# Designing a nanobody against RidA

The target is enamine deaminase RidA from Microbacteriaceae.

Target sequence: MTTLTIGPDRQAIVTTLWTPFYESSGVPAAIRDGDVLRATGHTGEDEDLTFSADAAHQIRRTFVNLGGTLQEAGFAWADVVELRSFHVGLRDQAEALQAIADEFLGRPLPAWTAVGVPELWDEGSVVEMSCTAVRRGR

Starting nanobody, numbered sequentially: DVQLVESGGGVVQPGGSLRLSCVASGYLSSFNVLGWYRQAPGKEREKVAHITSDGSTGYADSAKGRFTISRDESKNTVYLQMNSLRPEDTAAYYCRAAVRRFSREYWGQGTLVTVSS

Modelled complex:
Amino acid sequence: MTTLTIGPDRQAIVTTLWTPFYESSGVPAAIRDGDVLRATGHTGEDEDLTFSADAAHQIRRTFVNLGGTLQEAGFAWADVVELRSFHVGLRDQAEALQAIADEFLGRPLPAWTAVGVPELWDEGSVVEMSCTAVRRGR
Amino acid sequence: DVQLVESGGGVVQPGGSLRLSCVASGYLSSFNVLGWYRQAPGKEREKVAHITSDGSTGYADSAKGRFTISRDESKNTVYLQMNSLRPEDTAAYYCRAAVRRFSREYWGQGTLVTVSS
Repeated sequence: MTTLTIGPDRQAIVTTLWTPFYESSGVPAAIRDGDVLRATGHTGEDEDLTFSADAAHQIRRTFVNLGGTLQEAGFAWADVVELRSFHVGLRDQAEALQAIADEFLGRPLPAWTAVGVPELWDEGSVVEMSCTAVRRGR
Repeated sequence: DVQLVESGGGVVQPGGSLRLSCVASGYLSSFNVLGWYRQAPGKEREKVAHITSDGSTGYADSAKGRFTISRDESKNTVYLQMNSLRPEDTAAYYCRAAVRRFSREYWGQGTLVTVSS
């Protein structure tokens, strides 16, 4: 049960792992509208929904978690045209962020806004990312 | 309001087995992750095992090959089967239930496991 049709050529992406959250909050993992996917903010939790004290680990997990939603929706990292990321302690993360992003994203990078914030919703979370992806004619 | 109640702890000799149970007051399908943690005297609480809503499992290195986490939706119960128990497994064992995002996690009050000859 990974997609819900919510209008003409429009789907909510709700993976099995996302289903309990969607049912309690109404927030899907992403909305696909035609060839455009708009992903909800994903955080850097491990599979057990805990957050590592190592910010680099959370950065990697955030890419992995968001990548899982992209893949389930039929999109690839190469389809990402805009990335927004939110960081507790951004400047301390900057080197790791660049290195890990290079492992997932190709050059040129998508349009990218990264901002430092005082806190994210979940205690211990220090990285959150959302994106827009476009698949041309696929 | 979610309540988790553990049971099945007790005293067992090294090499023995125990099965812990955790009964939830709500439906297990309401949680993304269910798990077991333990805390030995003088130590920090540590993960033992988890099971996700899609059935995937993960184990701490100290538990791999000896412990098995499982769930029974019809009984709203999560189990931890513990085999080949060692004195180092002596701890209070806690059930955890968590929902993705917004820091929604719940803990039981624990059940004591003692492994001694």

All structures and effects on binding here are computed predictions, not measurements.

## Design 1: S53R

The binder's S53, in CDR2, grazes target T16, L17 and P20. True or false: S53R boosts predicted affinity?

False; it stays about level, and the mutation is set aside. R53 rests against target T19 and P20, but binder D54 loses target T16 and L17, perhaps an even trade.

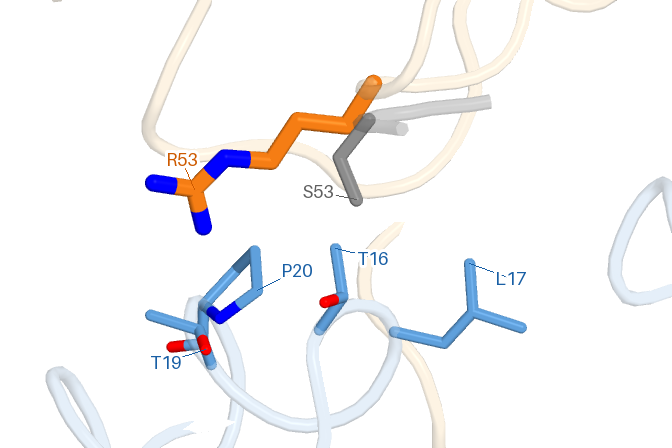
S53R near target T16, L17, T19 and P20, with the old side chain gray, the new one orange and target residues blue. Each close-up shows one of several predicted models, with close polar atoms joined by dashes; the text counts only contacts that most of the models share.

## Design 2: D54V and R101F

Binder D54 contacts target T16 and L17. In CDR3, R101 touches target F21, hydrogen-bonds to G41's backbone and forms a salt bridge with E128. What would you expect from D54V with R101F?

Expect roughly unchanged binding, so the starting design stays. The new residues keep only target T16 and F21, respectively. Binder H50, T52 and S56 pick up target E47, which may offset the lost polar bonds.

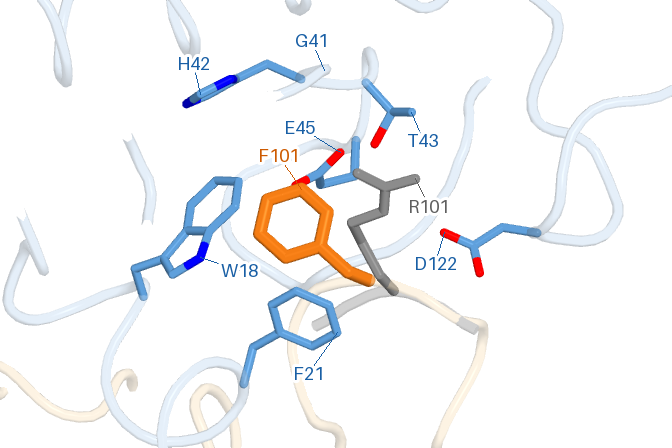
R101F near target W18, F21, G41 and D122.

## Design 3: N32S and R96L

In CDR1, N32 hydrogen-bonds to target L17's backbone and touches P20 and L49. In CDR3, R96 hydrogen-bonds to the backbone of target D48 and L49. What is the expected affinity change for N32S with R96L?

A decrease, so both are dropped. The binder cannot be placed reliably, leaving its contacts unknown. Serine may be too short, and leucine's side chain cannot hydrogen-bond.

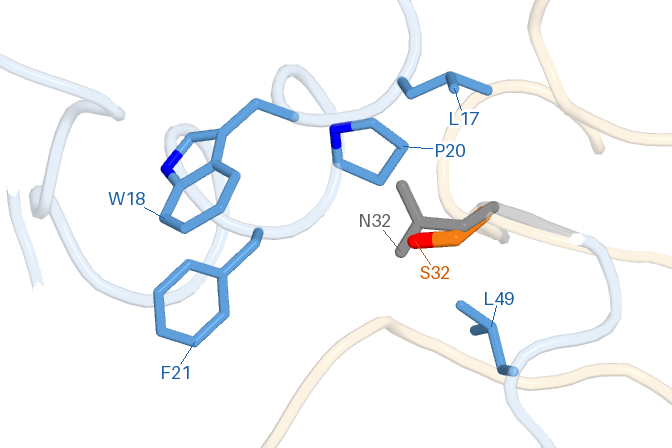
N32S near target L17, P20 and L49.

## Design 4: V33Y

V33, in CDR1, sits against target D48 and L49. After V33Y, does predicted binding go down?

Yes, sharply, and valine stays. No dependable bound arrangement emerges; the aromatic ring is probably too large for this space.

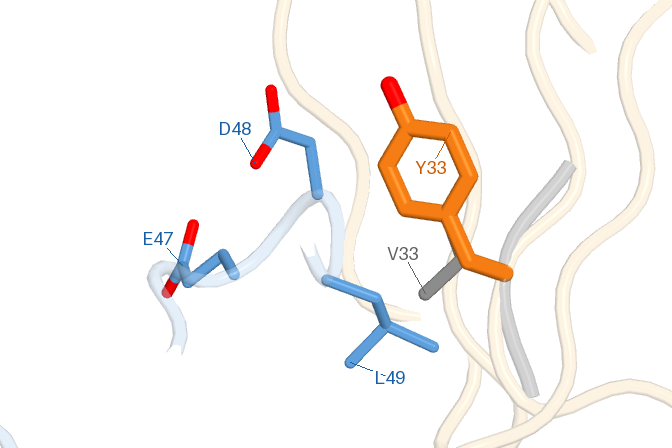
V33Y near target E47, D48 and L49.

## Design 5: A98M

A98, in CDR3, just brushes target L49. A98M: keep or toss?

Toss; predicted binding worsens greatly. The binder's placement becomes uncertain, possibly because methionine needs more room than alanine's light contact suggests.

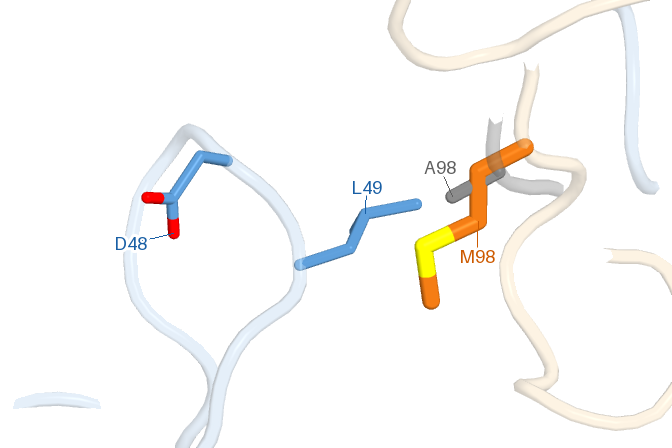
A98M near target D48 and L49.

## Design 6: R100S and S103A

In CDR3, R100 lies against target W18 and L49 and pairs with E45. Binder S103 hydrogen-bonds to target D122 and E123. True or false: R100S with S103A raises predicted affinity?

False; it falls, and neither is kept. S100 retains only target L49. A103 keeps contact and a backbone bond with target D122 but lacks the hydroxyl's bonds. Either loss could be responsible.

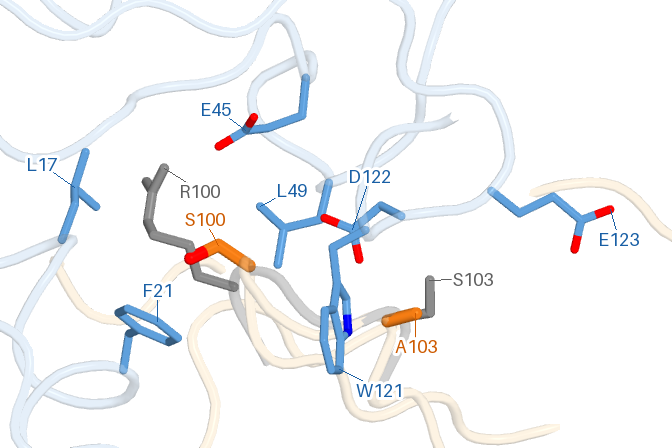
R100S and S103A near target E45, L49, D122 and E123.

## Design 7: F102W and R104N

In CDR3, F102 contacts target F21 and W121 and makes a backbone hydrogen bond to D122. Binder R104 skims target S24. What would you expect from F102W with R104N?

Expect stronger binding; this becomes the best design so far. W102 adds contact with target S25 and a backbone bond to W121, while binder N104 hardly reaches target F21. The larger ring plausibly fills this aromatic site better, though neither mutation is tested alone.

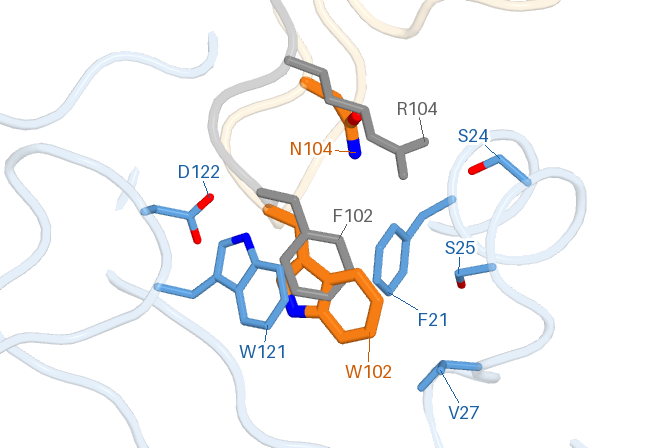
F102W and R104N near target F21, S24, S25 and W121.

## Design 8: R101E and S103G

Binder R101 now touches target W18 as well as F21, G41 and E128. Binder S103 bonds to target D122 and E123. What is the expected affinity change for R101E with S103G?

A large decrease, so design 7 stands. E101 trades target W18, G41 and E128 for S24, and binder G103 loses target E123. A negative charge may be unwelcome near target E128, and glycine may loosen the loop.

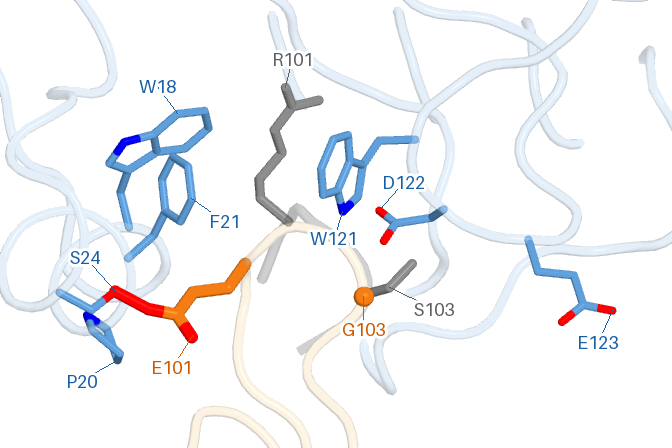
R101E and S103G near target F21, S24, D122 and E123.

## Design 9: S53R and S103D

Binder S53 now has no consistent contact, while S103 bonds to target D122 and E123. After S53R with S103D, does predicted binding go down?

No, it goes up, and both carry forward. R53 meets target P20. D103 keeps both hydrogen bonds and nestles against target D122 and E123, despite the nearby like charge. S53R alone changes little in design 1, hinting that aspartate's packing matters, though the background differs.

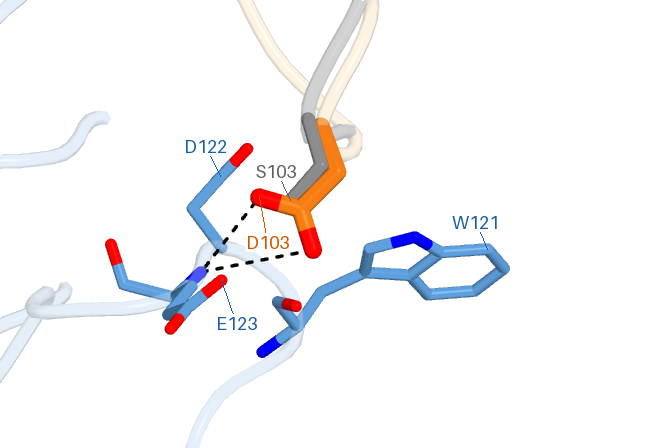
S103D near target W121, D122 and E123.

## Design 10: R101K

Binder R101 touches target W18, F21 and G41 and now forms salt bridges with D122 and E128. R101K: keep or toss?

Either; predicted binding hardly moves, and arginine stays. Lysine loses only the bridge to target D122, suggesting that this pairing is dispensable.

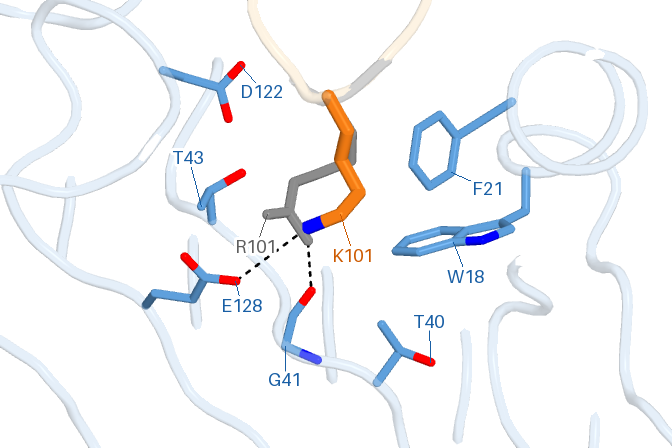
R101K near target W18, F21, G41, D122 and E128.

## Design 11: F31I and R100E

F31, in CDR1, grazes target P20. Binder R100 lies along target L17, W18 and L49 and pairs with E45. True or false: F31I with R100E boosts predicted affinity?

False; it drops steeply, and both are discarded. I31 has no stable contact. E100 keeps target L49 but loses L17 and W18 and sits near negative E45. Repulsion and lost packing are likely causes, although F31I may contribute.

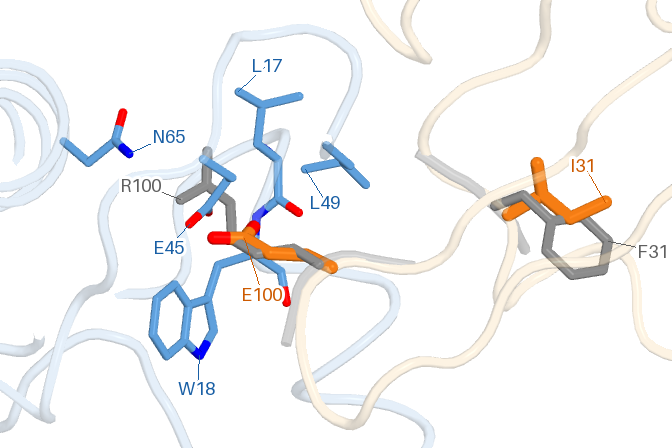
R100E and F31I, with target L17, W18, E45 and L49.

## Design 12: R100I

Binder R100 again starts against target L17, W18 and L49, with its salt bridge to E45. What would you expect from R100I?

Expect stronger binding, making this the best design so far. Isoleucine gives up the bridge, keeps the other contacts and adds target F21. This largely hydrophobic patch seems to reward nonpolar packing over charge pairing.

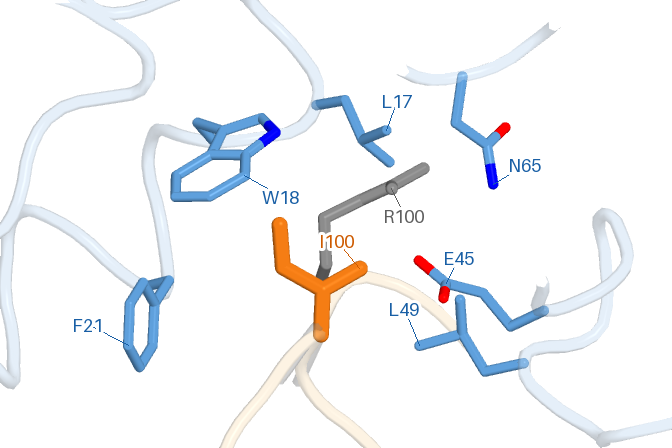
R100I near target L17, W18, F21, E45 and L49.

## Design 13: S30A

S30, in CDR1, lightly brushes target P20. What is the expected affinity change for S30A?

None to speak of, so serine stays. Alanine makes the same faint contact, suggesting that the hydroxyl contributes little.

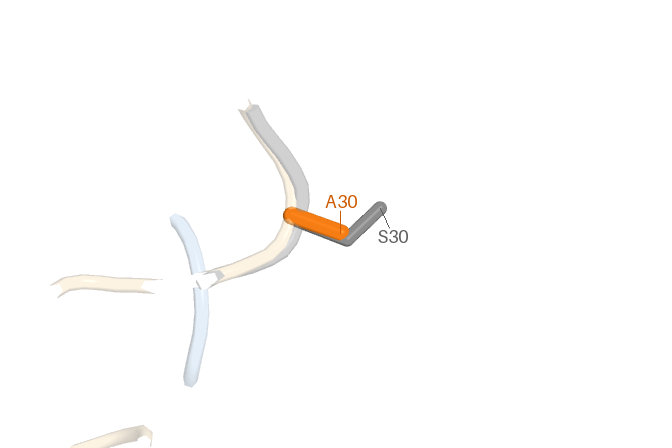
S30A, with no target residue close enough to draw.

## Design 14: R53Y and W102F

Binder R53 rests on target P20. Binder W102 contacts target F21, S25, V27 and W121, with backbone bonds to W121 and D122. After R53Y with W102F, does predicted binding go down?

Yes, and design 12 stands. Y53 shifts to target T16, and binder F102 loses target S25, V27 and the bond to W121. This fits a preference for the larger ring, but R53Y may share the blame.

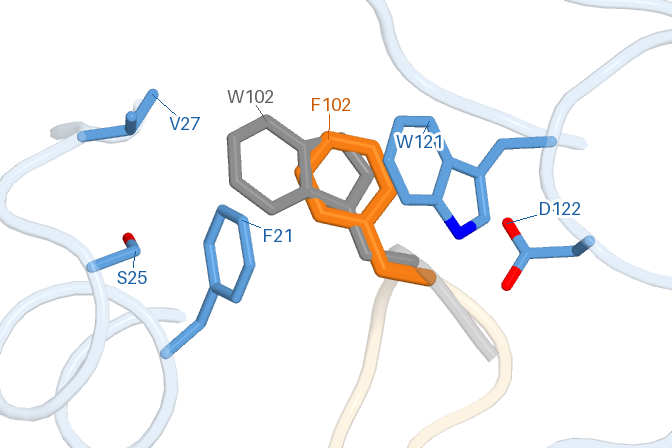
W102F near target F21, S25, V27, W121 and D122.

## Design 15: N32H

Binder N32 hydrogen-bonds to target L17's backbone and touches P20 and L49. N32H: keep or toss?

Toss; predicted binding is far weaker. Histidine touches target L17 and L49 but loses the hydrogen bond and P20. Together with design 3, this suggests that asparagine's precise reach matters.

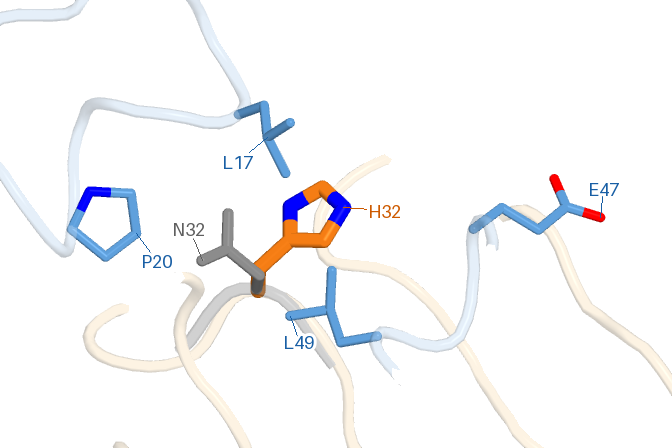
N32H near target L17, P20, E47 and L49.

## Design 16: V33I and A98S

Binder V33 contacts target D48 and L49, and binder A98 now also rests on that leucine. True or false: V33I with A98S raises predicted affinity?

False; it falls sharply, and neither is kept. I33 retains valine's contacts, while S98 only skims target L49. That small difference does not explain so large a loss, though designs 4 and 5 also suggest little spare room.

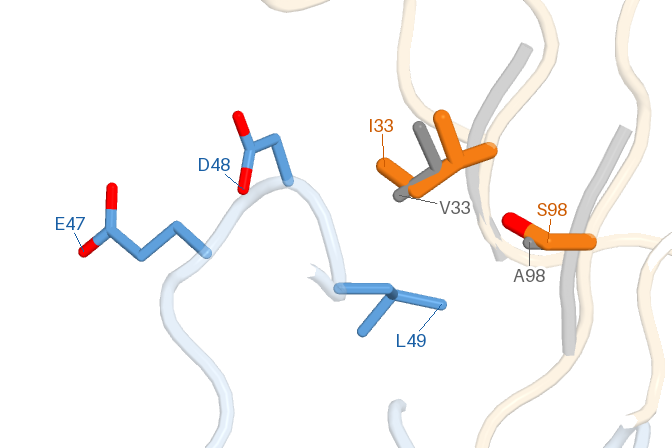
V33I and A98S near target E47, D48 and L49.

## Design 17: I100K

Binder I100 sits among target L17, W18, F21 and L49. What would you expect from I100K?

Expect weaker binding, so isoleucine stays. Lysine restores the salt bridge to target E45 but loses F21, again suggesting that hydrophobic fit counts for more here.

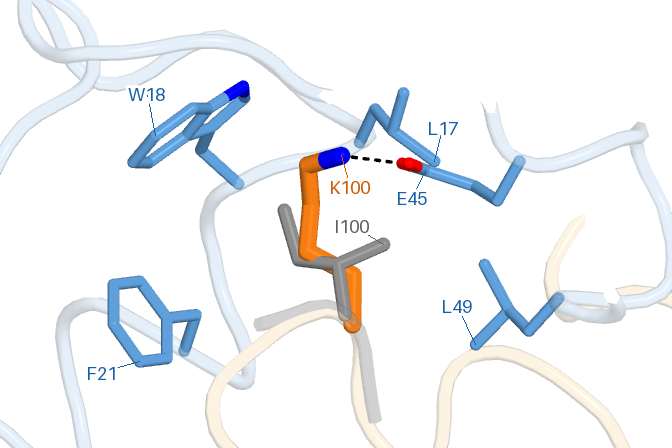
I100K near target L17, W18, F21, E45 and L49.

## What this target wants from a binder

The best overall is design 12, carrying S53R, R100I, F102W, S103D and R104N. Its interface is modelled confidently, and its predicted binding is far better than the starting nanobody's.

Final sequence: DVQLVESGGGVVQPGGSLRLSCVASGYLSSFNVLGWYRQAPGKEREKVAHITRDGSTGYADSAKGRFTISRDESKNTVYLQMNSLRPEDTAAYYCRAAVIRWDNEYWGQGTLVTVSS

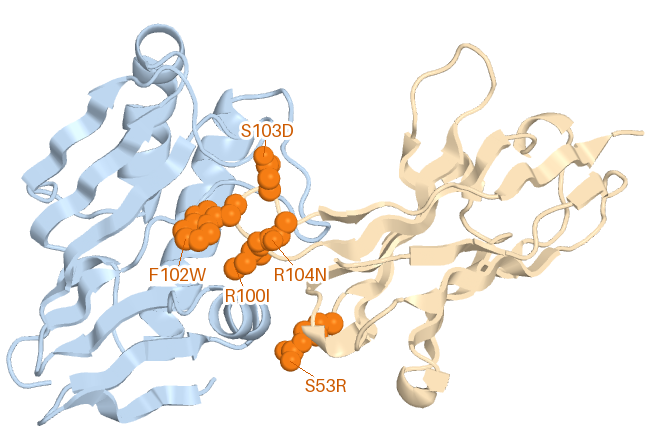
The final complex, with the target pale blue, the binder pale orange and side chains that differ from the start as orange spheres.

The predictions favor a CDR3 that covers the hydrophobic surface around target F21, with nonpolar isoleucine at binder position 100 and probably tryptophan at 102. At 101, arginine or lysine pairs with target E128, though phenylalanine is tolerated alongside D54V. At 103, they favor a side chain that hydrogen-bonds to target E123's backbone, with aspartate doing best alongside binder R53.

They also favor keeping binder N32 and probably R96, which grip the target's backbone, and compact V33 and A98 against target L49. Avoid added bulk at binder positions 32, 33 and 98. Be wary of glutamate at 100 or 101, each part of a double mutation with much weaker predicted binding.